# Antibody Fv variants against a bacterial cold-shock protein

Target, a bacterial cold-shock protein: MSQGTVKWFNPAKGYGFITPDEGGTDVFVHFSALDASLTRNGERNLAEGQRVEFQIISGQKGPQAEQVQLV

Starting heavy chain (HC) and light chain (LC), each numbered sequentially: VH: EVQLVQSGAEVKKPGSSVKVSCKASGGTSNNYIISWVRQAPGQGLEWMGGILPILDKTNYAQKFQGRVTITADESTSTAYMELSSLRSEDTAVYYCARLSYKGTRLGKPSWGQGTLVTVSS VL: NFMLTQPHSVSESPGKTVTISCTRSSGSIGRDEVYWYQQRPGSAPTTVIYRNDERPSGVPDRFSGSIDSSSNSASLTISGLKTEDEADYYCQSDASNVISKVFGGGTKLTVL

Computed backbone of the complex, before any changes:
Amino acid sequence: MSQGTVKWFNPAKGYGFITPDEGGTDVFVHFSALDASLTRNGERNLAEGQRVEFQIISGQKGPQAEQVQLV
Amino acid sequence: EVQLVQSGAEVKKPGSSVKVSCKASGGTSNNYIISWVRQAPGQGLEWMGGILPILDKTNYAQKFQGRVTITADESTSTAYMELSSLRSEDTAVYYCARLSYKGTRLGKPSWGQGTLVTVSS
Amino acid sequence: NFMLTQPHSVSESPGKTVTISCTRSSGSIGRDEVYWYQQRPGSAPTTVIYRNDERPSGVPDRFSGSIDSSSNSASLTISGLKTEDEADYYCQSDASNVISKVFGGGTKLTVL
Repeated sequence: MSQGTVKWFNPAKGYGFITPDEGGTDVFVHFSALDASLTRNGERNLAEGQRVEFQIISGQKGPQAEQVQLV
Repeated sequence: EVQLVQSGAEVKKPGSSVKVSCKASGGTSNNYIISWVRQAPGQGLEWMGGILPILDKTNYAQKFQGRVTITADESTSTAYMELSSLRSEDTAVYYCARLSYKGTRLGKPSWGQGTLVTVSS
Repeated sequence: NFMLTQPHSVSESPGKTVTISCTRSSGSIGRDEVYWYQQRPGSAPTTVIYRNDERPSGVPDRFSGSIDSSSNSASLTISGLKTEDEADYYCQSDASNVISKVFGGGTKLTVL
């Protein structure tokens, strides 16, 4: 599991990016990768600056976050 | 409003494979998840796996990992579930379910009519 | 991984109220959204509750869903019970993400 900080997340589009602590490129995150613990009012969202842990997998558009949880 | 129509019943021999289709019609968007769920005779609902077609992302239940393949063809609005190395305990009704979402808000699942797959020697 | 446990069967008389429980073995109930499905004999399941407590269009308001954090359970409550409510009922929750699902074992409701 990697750790990082949410760079931005757009709830209307359902995706955003995480800046990993280990460096490298920012990691794409889709709301489908968020743990249910992130649910508020029936929606799974992130906010800029949130601390998260996640796995990085290879996606069609580069690295993607999976199993995203709050630290 | 979304209607799901599945392919017809199949009779299979042990060791073979089956591929079940699930076609969506009606008011559709590209924002949905397809789940495959089976029900053996007299048993409960058992989740097998699912796909998020827009990202081509799949997840499978550990029990079926290595035997199940879930795909989607968005041009025909059809999802598929293929189960290989069939055995008698795979005899079940196989359901697809479709969950639409808007932004990050999940909607109500719609269910297909089910496909009976019988595996007999 | 967690399990959802439901009673095997419940019964109640027409006009009365029944509650079907769905208890989560680990992690907090309701953090993952809970869904309830009705399945009549020989038929596909249909959704009666989604997102813990919301009713689809066409589902009577005598069906309601709730979450009880203290018992770590979800409940489906059916008031004004009718004979057509006799069916199997399943709860379902998301697992680690929105694609992965966990189903309860199901509850047979008998209306006597």

All structures and changes in binding described here were predicted by computation, and none was measured.

## Candidate 1: HC T104V

Replacing HC T104 in CDR-H3 with valine left predicted binding about the same. Threonine had rested against target F9 and F31 and hydrogen-bonded to target E43 and N45. Valine gave up those bonds but kept both aromatic contacts, added packing against target P11 and E43, and formed a backbone hydrogen bond with P11. Elsewhere, HC Y101 and LC S96 gained contacts while HC R105 and LC D32 lost some. The changes may have cancelled out, and the starting sequence remained the working design.

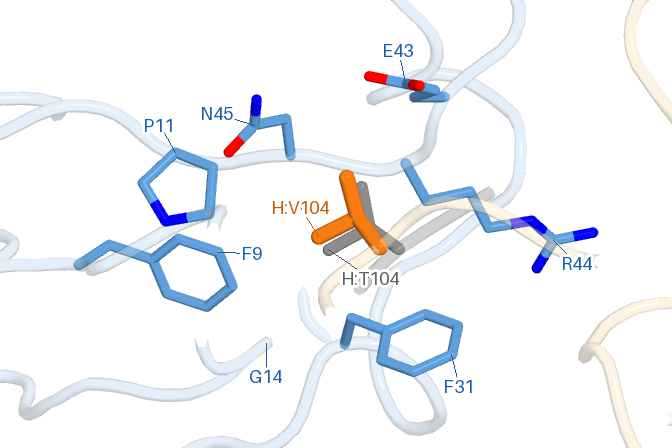
HC T104V, with the old side chain in gray, the new one in orange, and target residues including F9, P11, F31 and E43 in blue. Only one of the repeated predictions is pictured each time, with dashes for its possible hydrogen bonds; only those that persist from model to model count as bonds in the text.

## Candidate 2: LC V98W

LC V98W, in CDR-L3, gave a far poorer predicted binder and was dropped. Valine had nestled against target F31, S32 and R44, whereas the tryptophan variant could not be placed reliably. The indole was probably too bulky for that space.

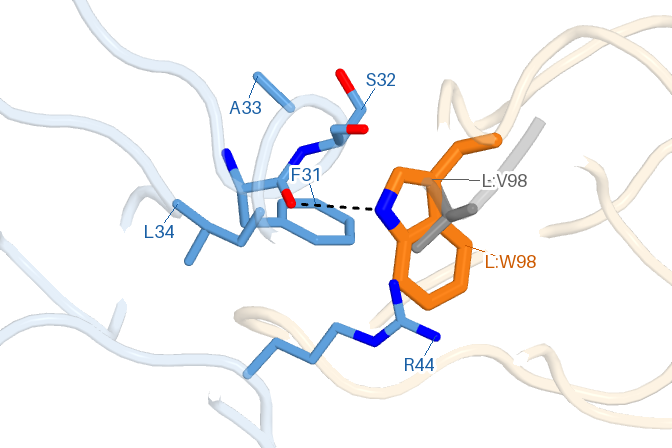
LC V98W beside target F31, S32 and R44.

## Candidate 3: HC T104R

Arginine at HC 104 was predicted to destabilize the complex and was not kept. No dependable structure emerged, but a long, charged side chain plausibly suited the rings of target F9 and F31 less well than compact threonine did.

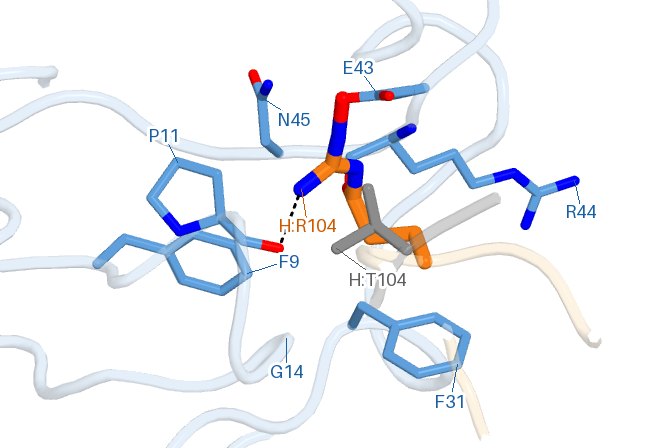
HC T104R with target F9, F31, E43 and N45.

## Candidate 4: HC G103K

The CDR-H3 replacement HC G103K was predicted to destabilize the complex severely and was discarded. Glycine had only grazed target P11, A12, G14 and F31. With lysine the binding arrangement was uncertain; the loop may have lacked room for a side chain or needed glycine's backbone freedom.

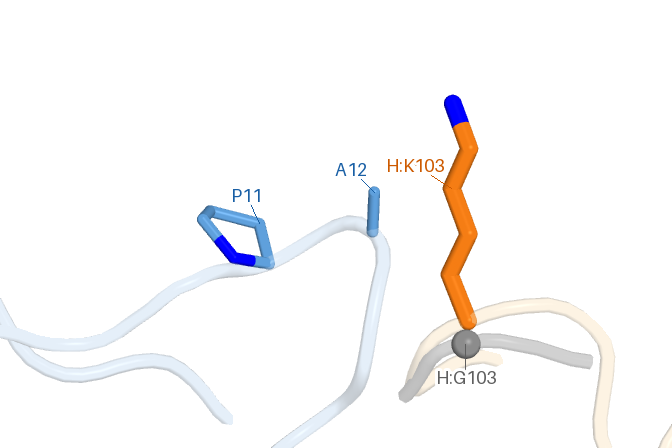
HC G103K near target P11 and A12.

## Candidate 5: HC Y101N

With HC Y101N, also in CDR-H3, the antibody became a much poorer predicted binder, so tyrosine stayed. Its ring had lain against target F31. The variant had no trustworthy modelled position, but small, polar asparagine presumably could not supply the same packing surface.

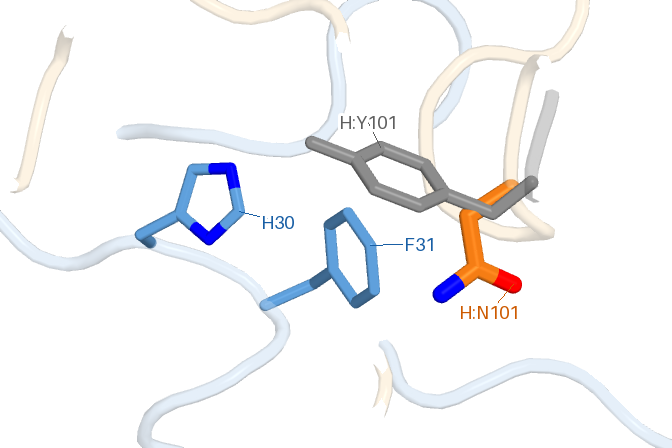
HC Y101N alongside target H30 and F31.

## Candidate 6: LC E33K

LC E33K, in CDR-L1, gave a far better predicted binder and became the working design. Glutamate had made only glancing contact with target T39 and G42, while lysine settled against G42. LC R51 gained a salt bridge to target E43, HC Y101 reached target H30, and HC T104 formed a backbone hydrogen bond with target P11. Hydrogen bonds to target N41 and N45 were lost, as was packing against target S37. Reversing the charge likely relieved repulsion from nearby target E43.

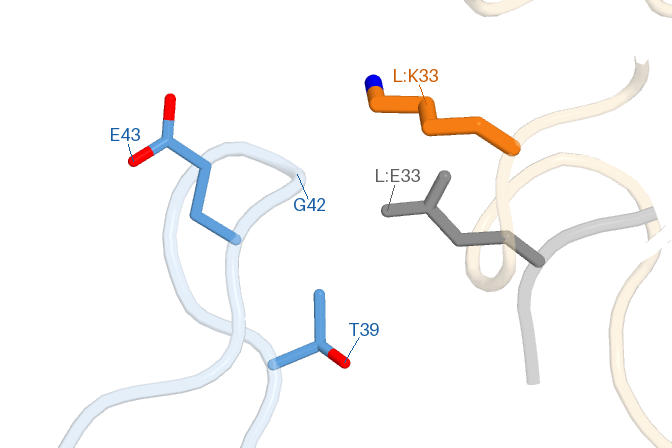
LC E33K with target T39, G42 and E43.

## Candidate 7: LC V98I

Isoleucine at LC 98 made neither a better nor a poorer predicted binder, and valine was retained. Isoleucine kept the contacts with target F31 and S32 and also reached target R44. The site apparently tolerated one more aliphatic carbon without rewarding it.

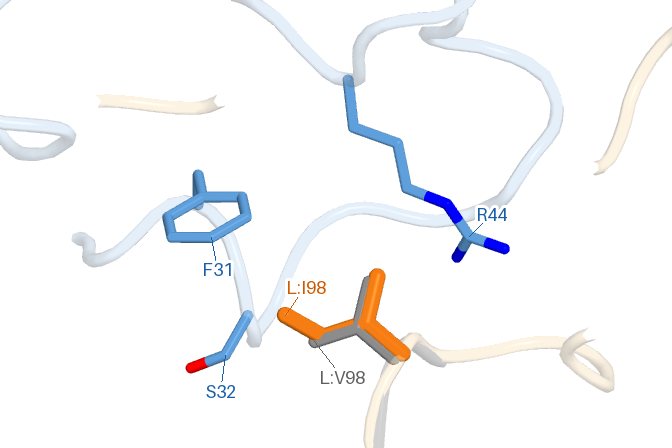
LC V98I next to target F31, S32 and R44.

## Candidate 8: LC V98E

LC V98E was predicted to destabilize the complex greatly and was set aside. Glutamate still touched target S32 but no longer F31, and the antibody shifted. HC K57 lost its hydrogen bond to target S32 and its salt bridge to target E66, and HC Y101 left target H30. New contacts from HC N30 to target Y15 and from HC N31 to target K13 did not compensate. A carboxylate seemed ill suited to the nonpolar surface of target F31, even with target R44 nearby.

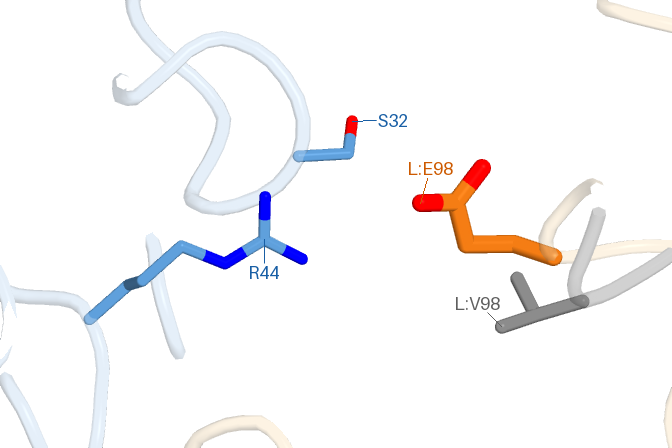
LC V98E near target S32 and R44, with the previous binder superimposed on the new pose.

## Candidate 9: HC T104V

Made alongside LC E33K, HC T104V was predicted to stabilize the complex and was carried forward. Threonine already touched target F9, P11 and F31 and had the backbone bond to P11. Valine preserved all this and exchanged a hydrogen bond to target E43 for packing against it.

A methyl in place of the hydroxyl plausibly suited this largely nonpolar patch. The same replacement had been neutral in candidate 1, perhaps because threonine then still had a bond to target N45 to lose.

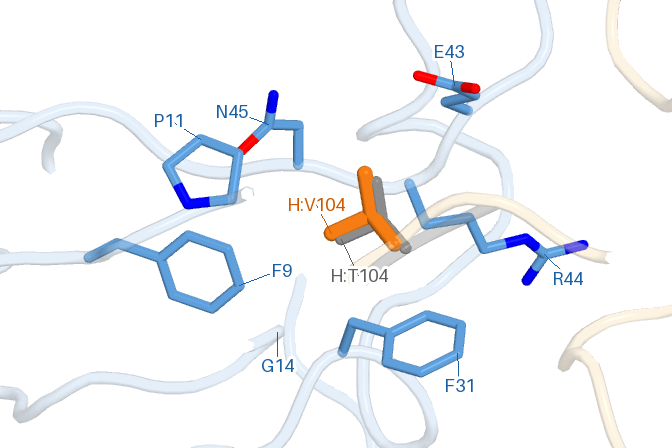
HC T104V among target F9, P11, F31 and E43.

## Candidate 10: LC A95G

A better predicted binder resulted from LC A95G in CDR-L3, and the replacement joined the working design. Alanine and glycine both hydrogen-bonded to target R44 through their backbone, and elsewhere HC R105 lost a salt bridge to target E43. These contacts did not explain the gain, though glycine may have eased strain in the loop.

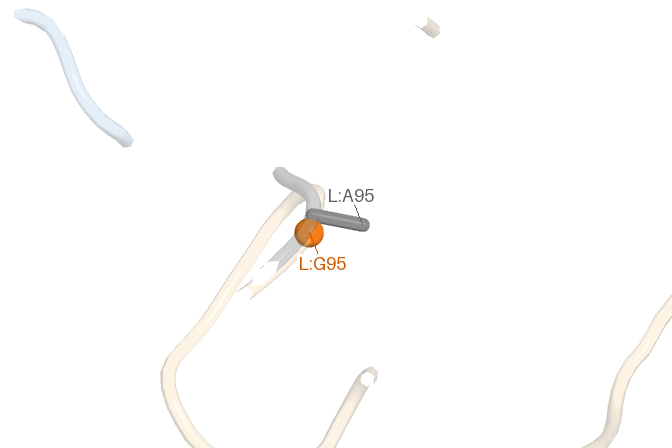
LC A95G, with no target residue near enough to be shown.

## Candidate 11: HC V104G

Glycine at HC 104 made a far poorer predicted binder, so valine stayed. The packing against target F9, P11, F31 and E43 and the backbone bond to P11 gave way to faint contact with target P11, A12 and E43. The antibody moved, bringing HC N31 and HC I54 onto target H30 while HC Y101 left it and HC K57 lost its hydrogen bonds to target S32. The valine side chain appeared to help anchor the whole binding orientation.

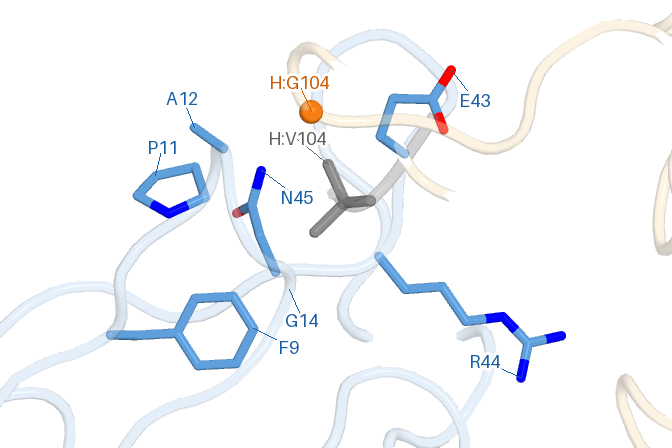
HC V104G with target F9, P11, A12 and E43.

## Candidate 12: HC L55F

Predicted stability hardly changed with HC L55F in CDR-H2, which was not adopted. Leucine had touched target H30, and phenylalanine covered both F28 and H30. However, HC L52 lost its own contact with H30, suggesting that the larger ring merely redistributed the packing.

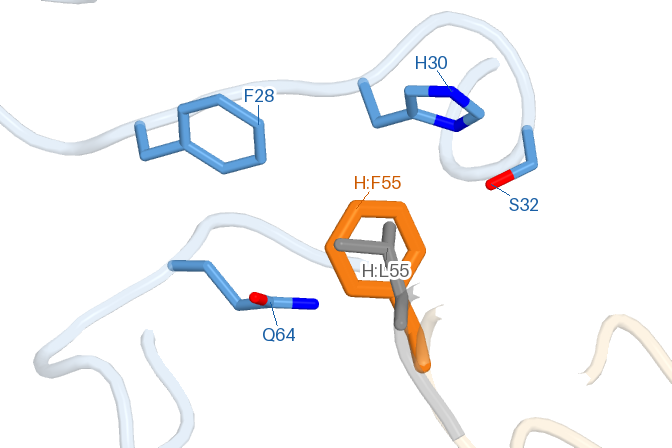
HC L55F beside target F28, H30, S32 and Q64.

## Candidate 13: HC R105H

HC R105H, in CDR-H3, gave a comparable predicted binder and left the working design unchanged. Arginine had only brushed target E43, whereas histidine hydrogen-bonded to it. Such a bond may be worth little when it has to compete with water.

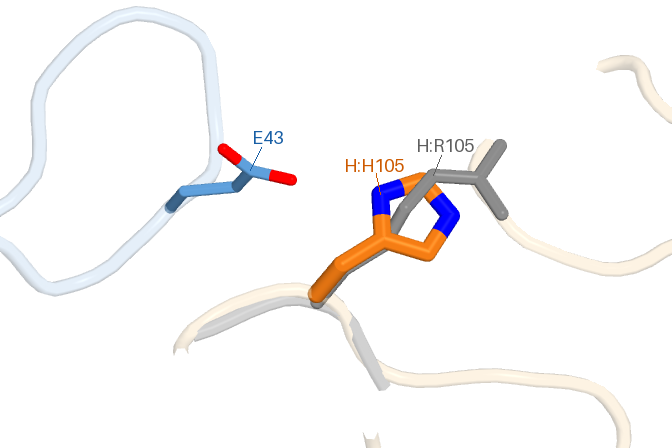
HC R105H and target E43.

## Candidate 14: HC Y101F

HC Y101F was predicted neither to stabilize nor to destabilize the complex, and tyrosine was kept. Phenylalanine met target H30 and F31 as tyrosine had, although HC L52 lost contact with H30. Together with the asparagine result, this suggested that the ring mattered and the hydroxyl was dispensable.

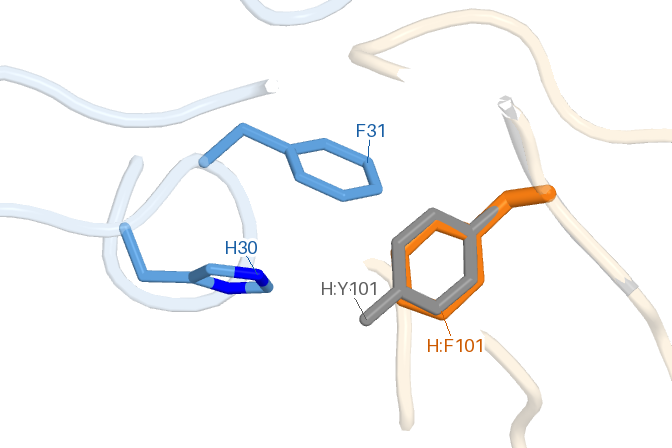
HC Y101F against target H30 and F31.

## Candidate 15: LC V98Y

Tyrosine at LC 98 was predicted to destabilize the complex strongly and was rejected. It retained valine's contacts with target F31, S32 and R44 and added a hydrogen bond to R44. Further polar contacts appeared at target H30, D35 and G42, while HC K57 lost its bond to the backbone of target S32. The contacts alone did not account for so large a penalty. As with tryptophan, an aromatic ring may have crowded the site.

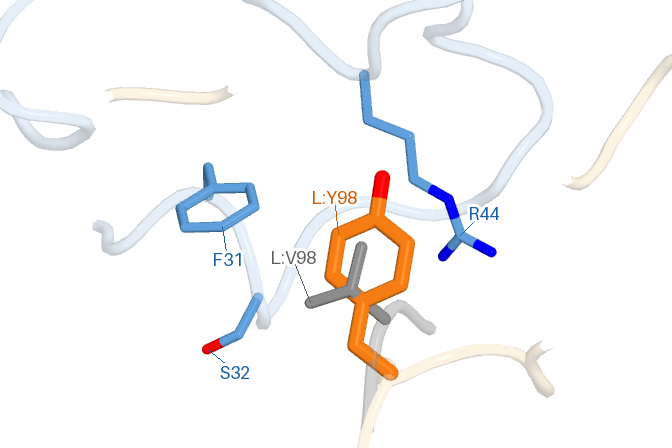
LC V98Y with target F31, S32 and R44.

## Candidate 16: HC D56N

The CDR-H2 replacement HC D56N had little effect on predicted binding and was not carried forward. Aspartate had scarcely reached target Q60, and asparagine held no persistent contact, consistent with a peripheral position. HC R105 regained its salt bridge to target E43 without evident benefit.

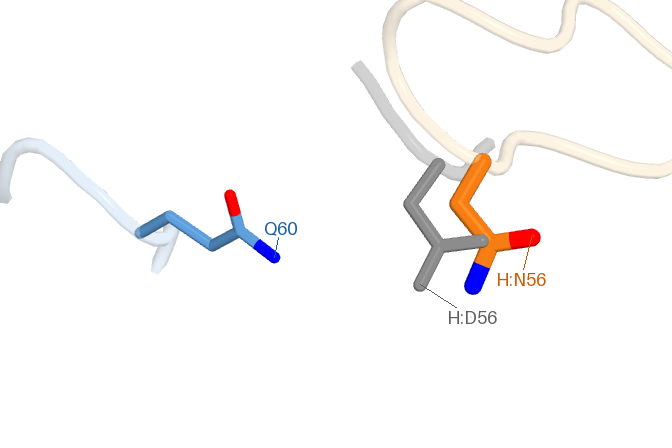
HC D56N near target Q60.

## Candidate 17: LC R31K

LC R31K, in CDR-L1, produced an about equally good predicted binder, and arginine remained. Arginine had lain along target A36 and T39, while lysine touched only T39. With the positive charge preserved, the contact with target A36 seemed to matter little.

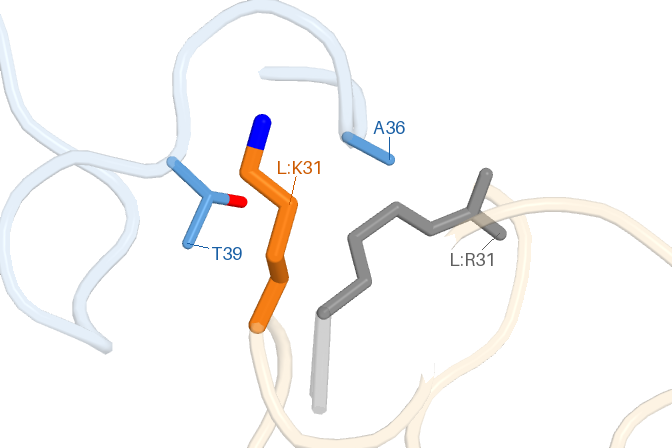
LC R31K beside target A36 and T39.

## The final design and what the predictions favored

The best design was candidate 10, which combined LC E33K, HC T104V and LC A95G. It was a far better predicted binder than the start, and its interface was modelled with confidence.

Final sequence: VH: EVQLVQSGAEVKKPGSSVKVSCKASGGTSNNYIISWVRQAPGQGLEWMGGILPILDKTNYAQKFQGRVTITADESTSTAYMELSSLRSEDTAVYYCARLSYKGVRLGKPSWGQGTLVTVSS VL: NFMLTQPHSVSESPGKTVTISCTRSSGSIGRDKVYWYQQRPGSAPTTVIYRNDERPSGVPDRFSGSIDSSSNSASLTISGLKTEDEADYYCQSDGSNVISKVFGGGTKLTVL

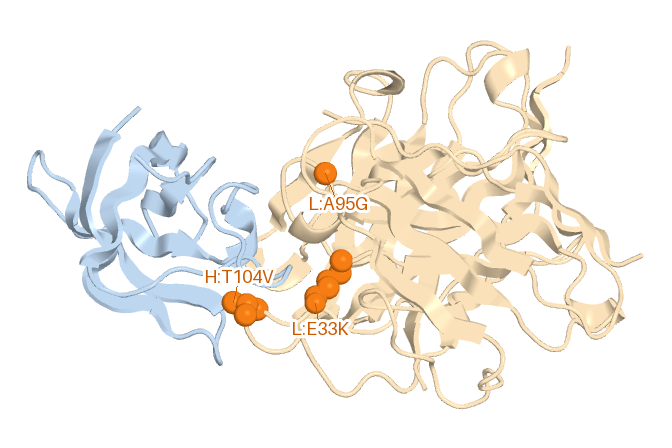
The whole final complex, with the target in pale blue, the binder in pale orange, and side chains that differ from the start as orange spheres.

The predictions favored nonpolar side chains gathered around target F31: compact valine at HC 104, an aromatic ring at HC 101, and valine or isoleucine at LC 98. HC L106 also touched F31, and HC K57 held target S32 and E66, though neither was varied. Beside target G42 and E43, lysine was strongly preferred to glutamate at LC 33. Glycine was preferred to alanine at LC 95, whose backbone, like that of LC S96, bonded to target R44. HC 55, HC 56, HC 105 and LC 31 each tolerated the one replacement tried.

The predictions disfavored large aromatics or glutamate at LC 98, arginine or glycine at HC 104, asparagine at HC 101, and lysine in place of HC G103. For this target, side chains of fitting size and charge appeared to count for more than additional contacts.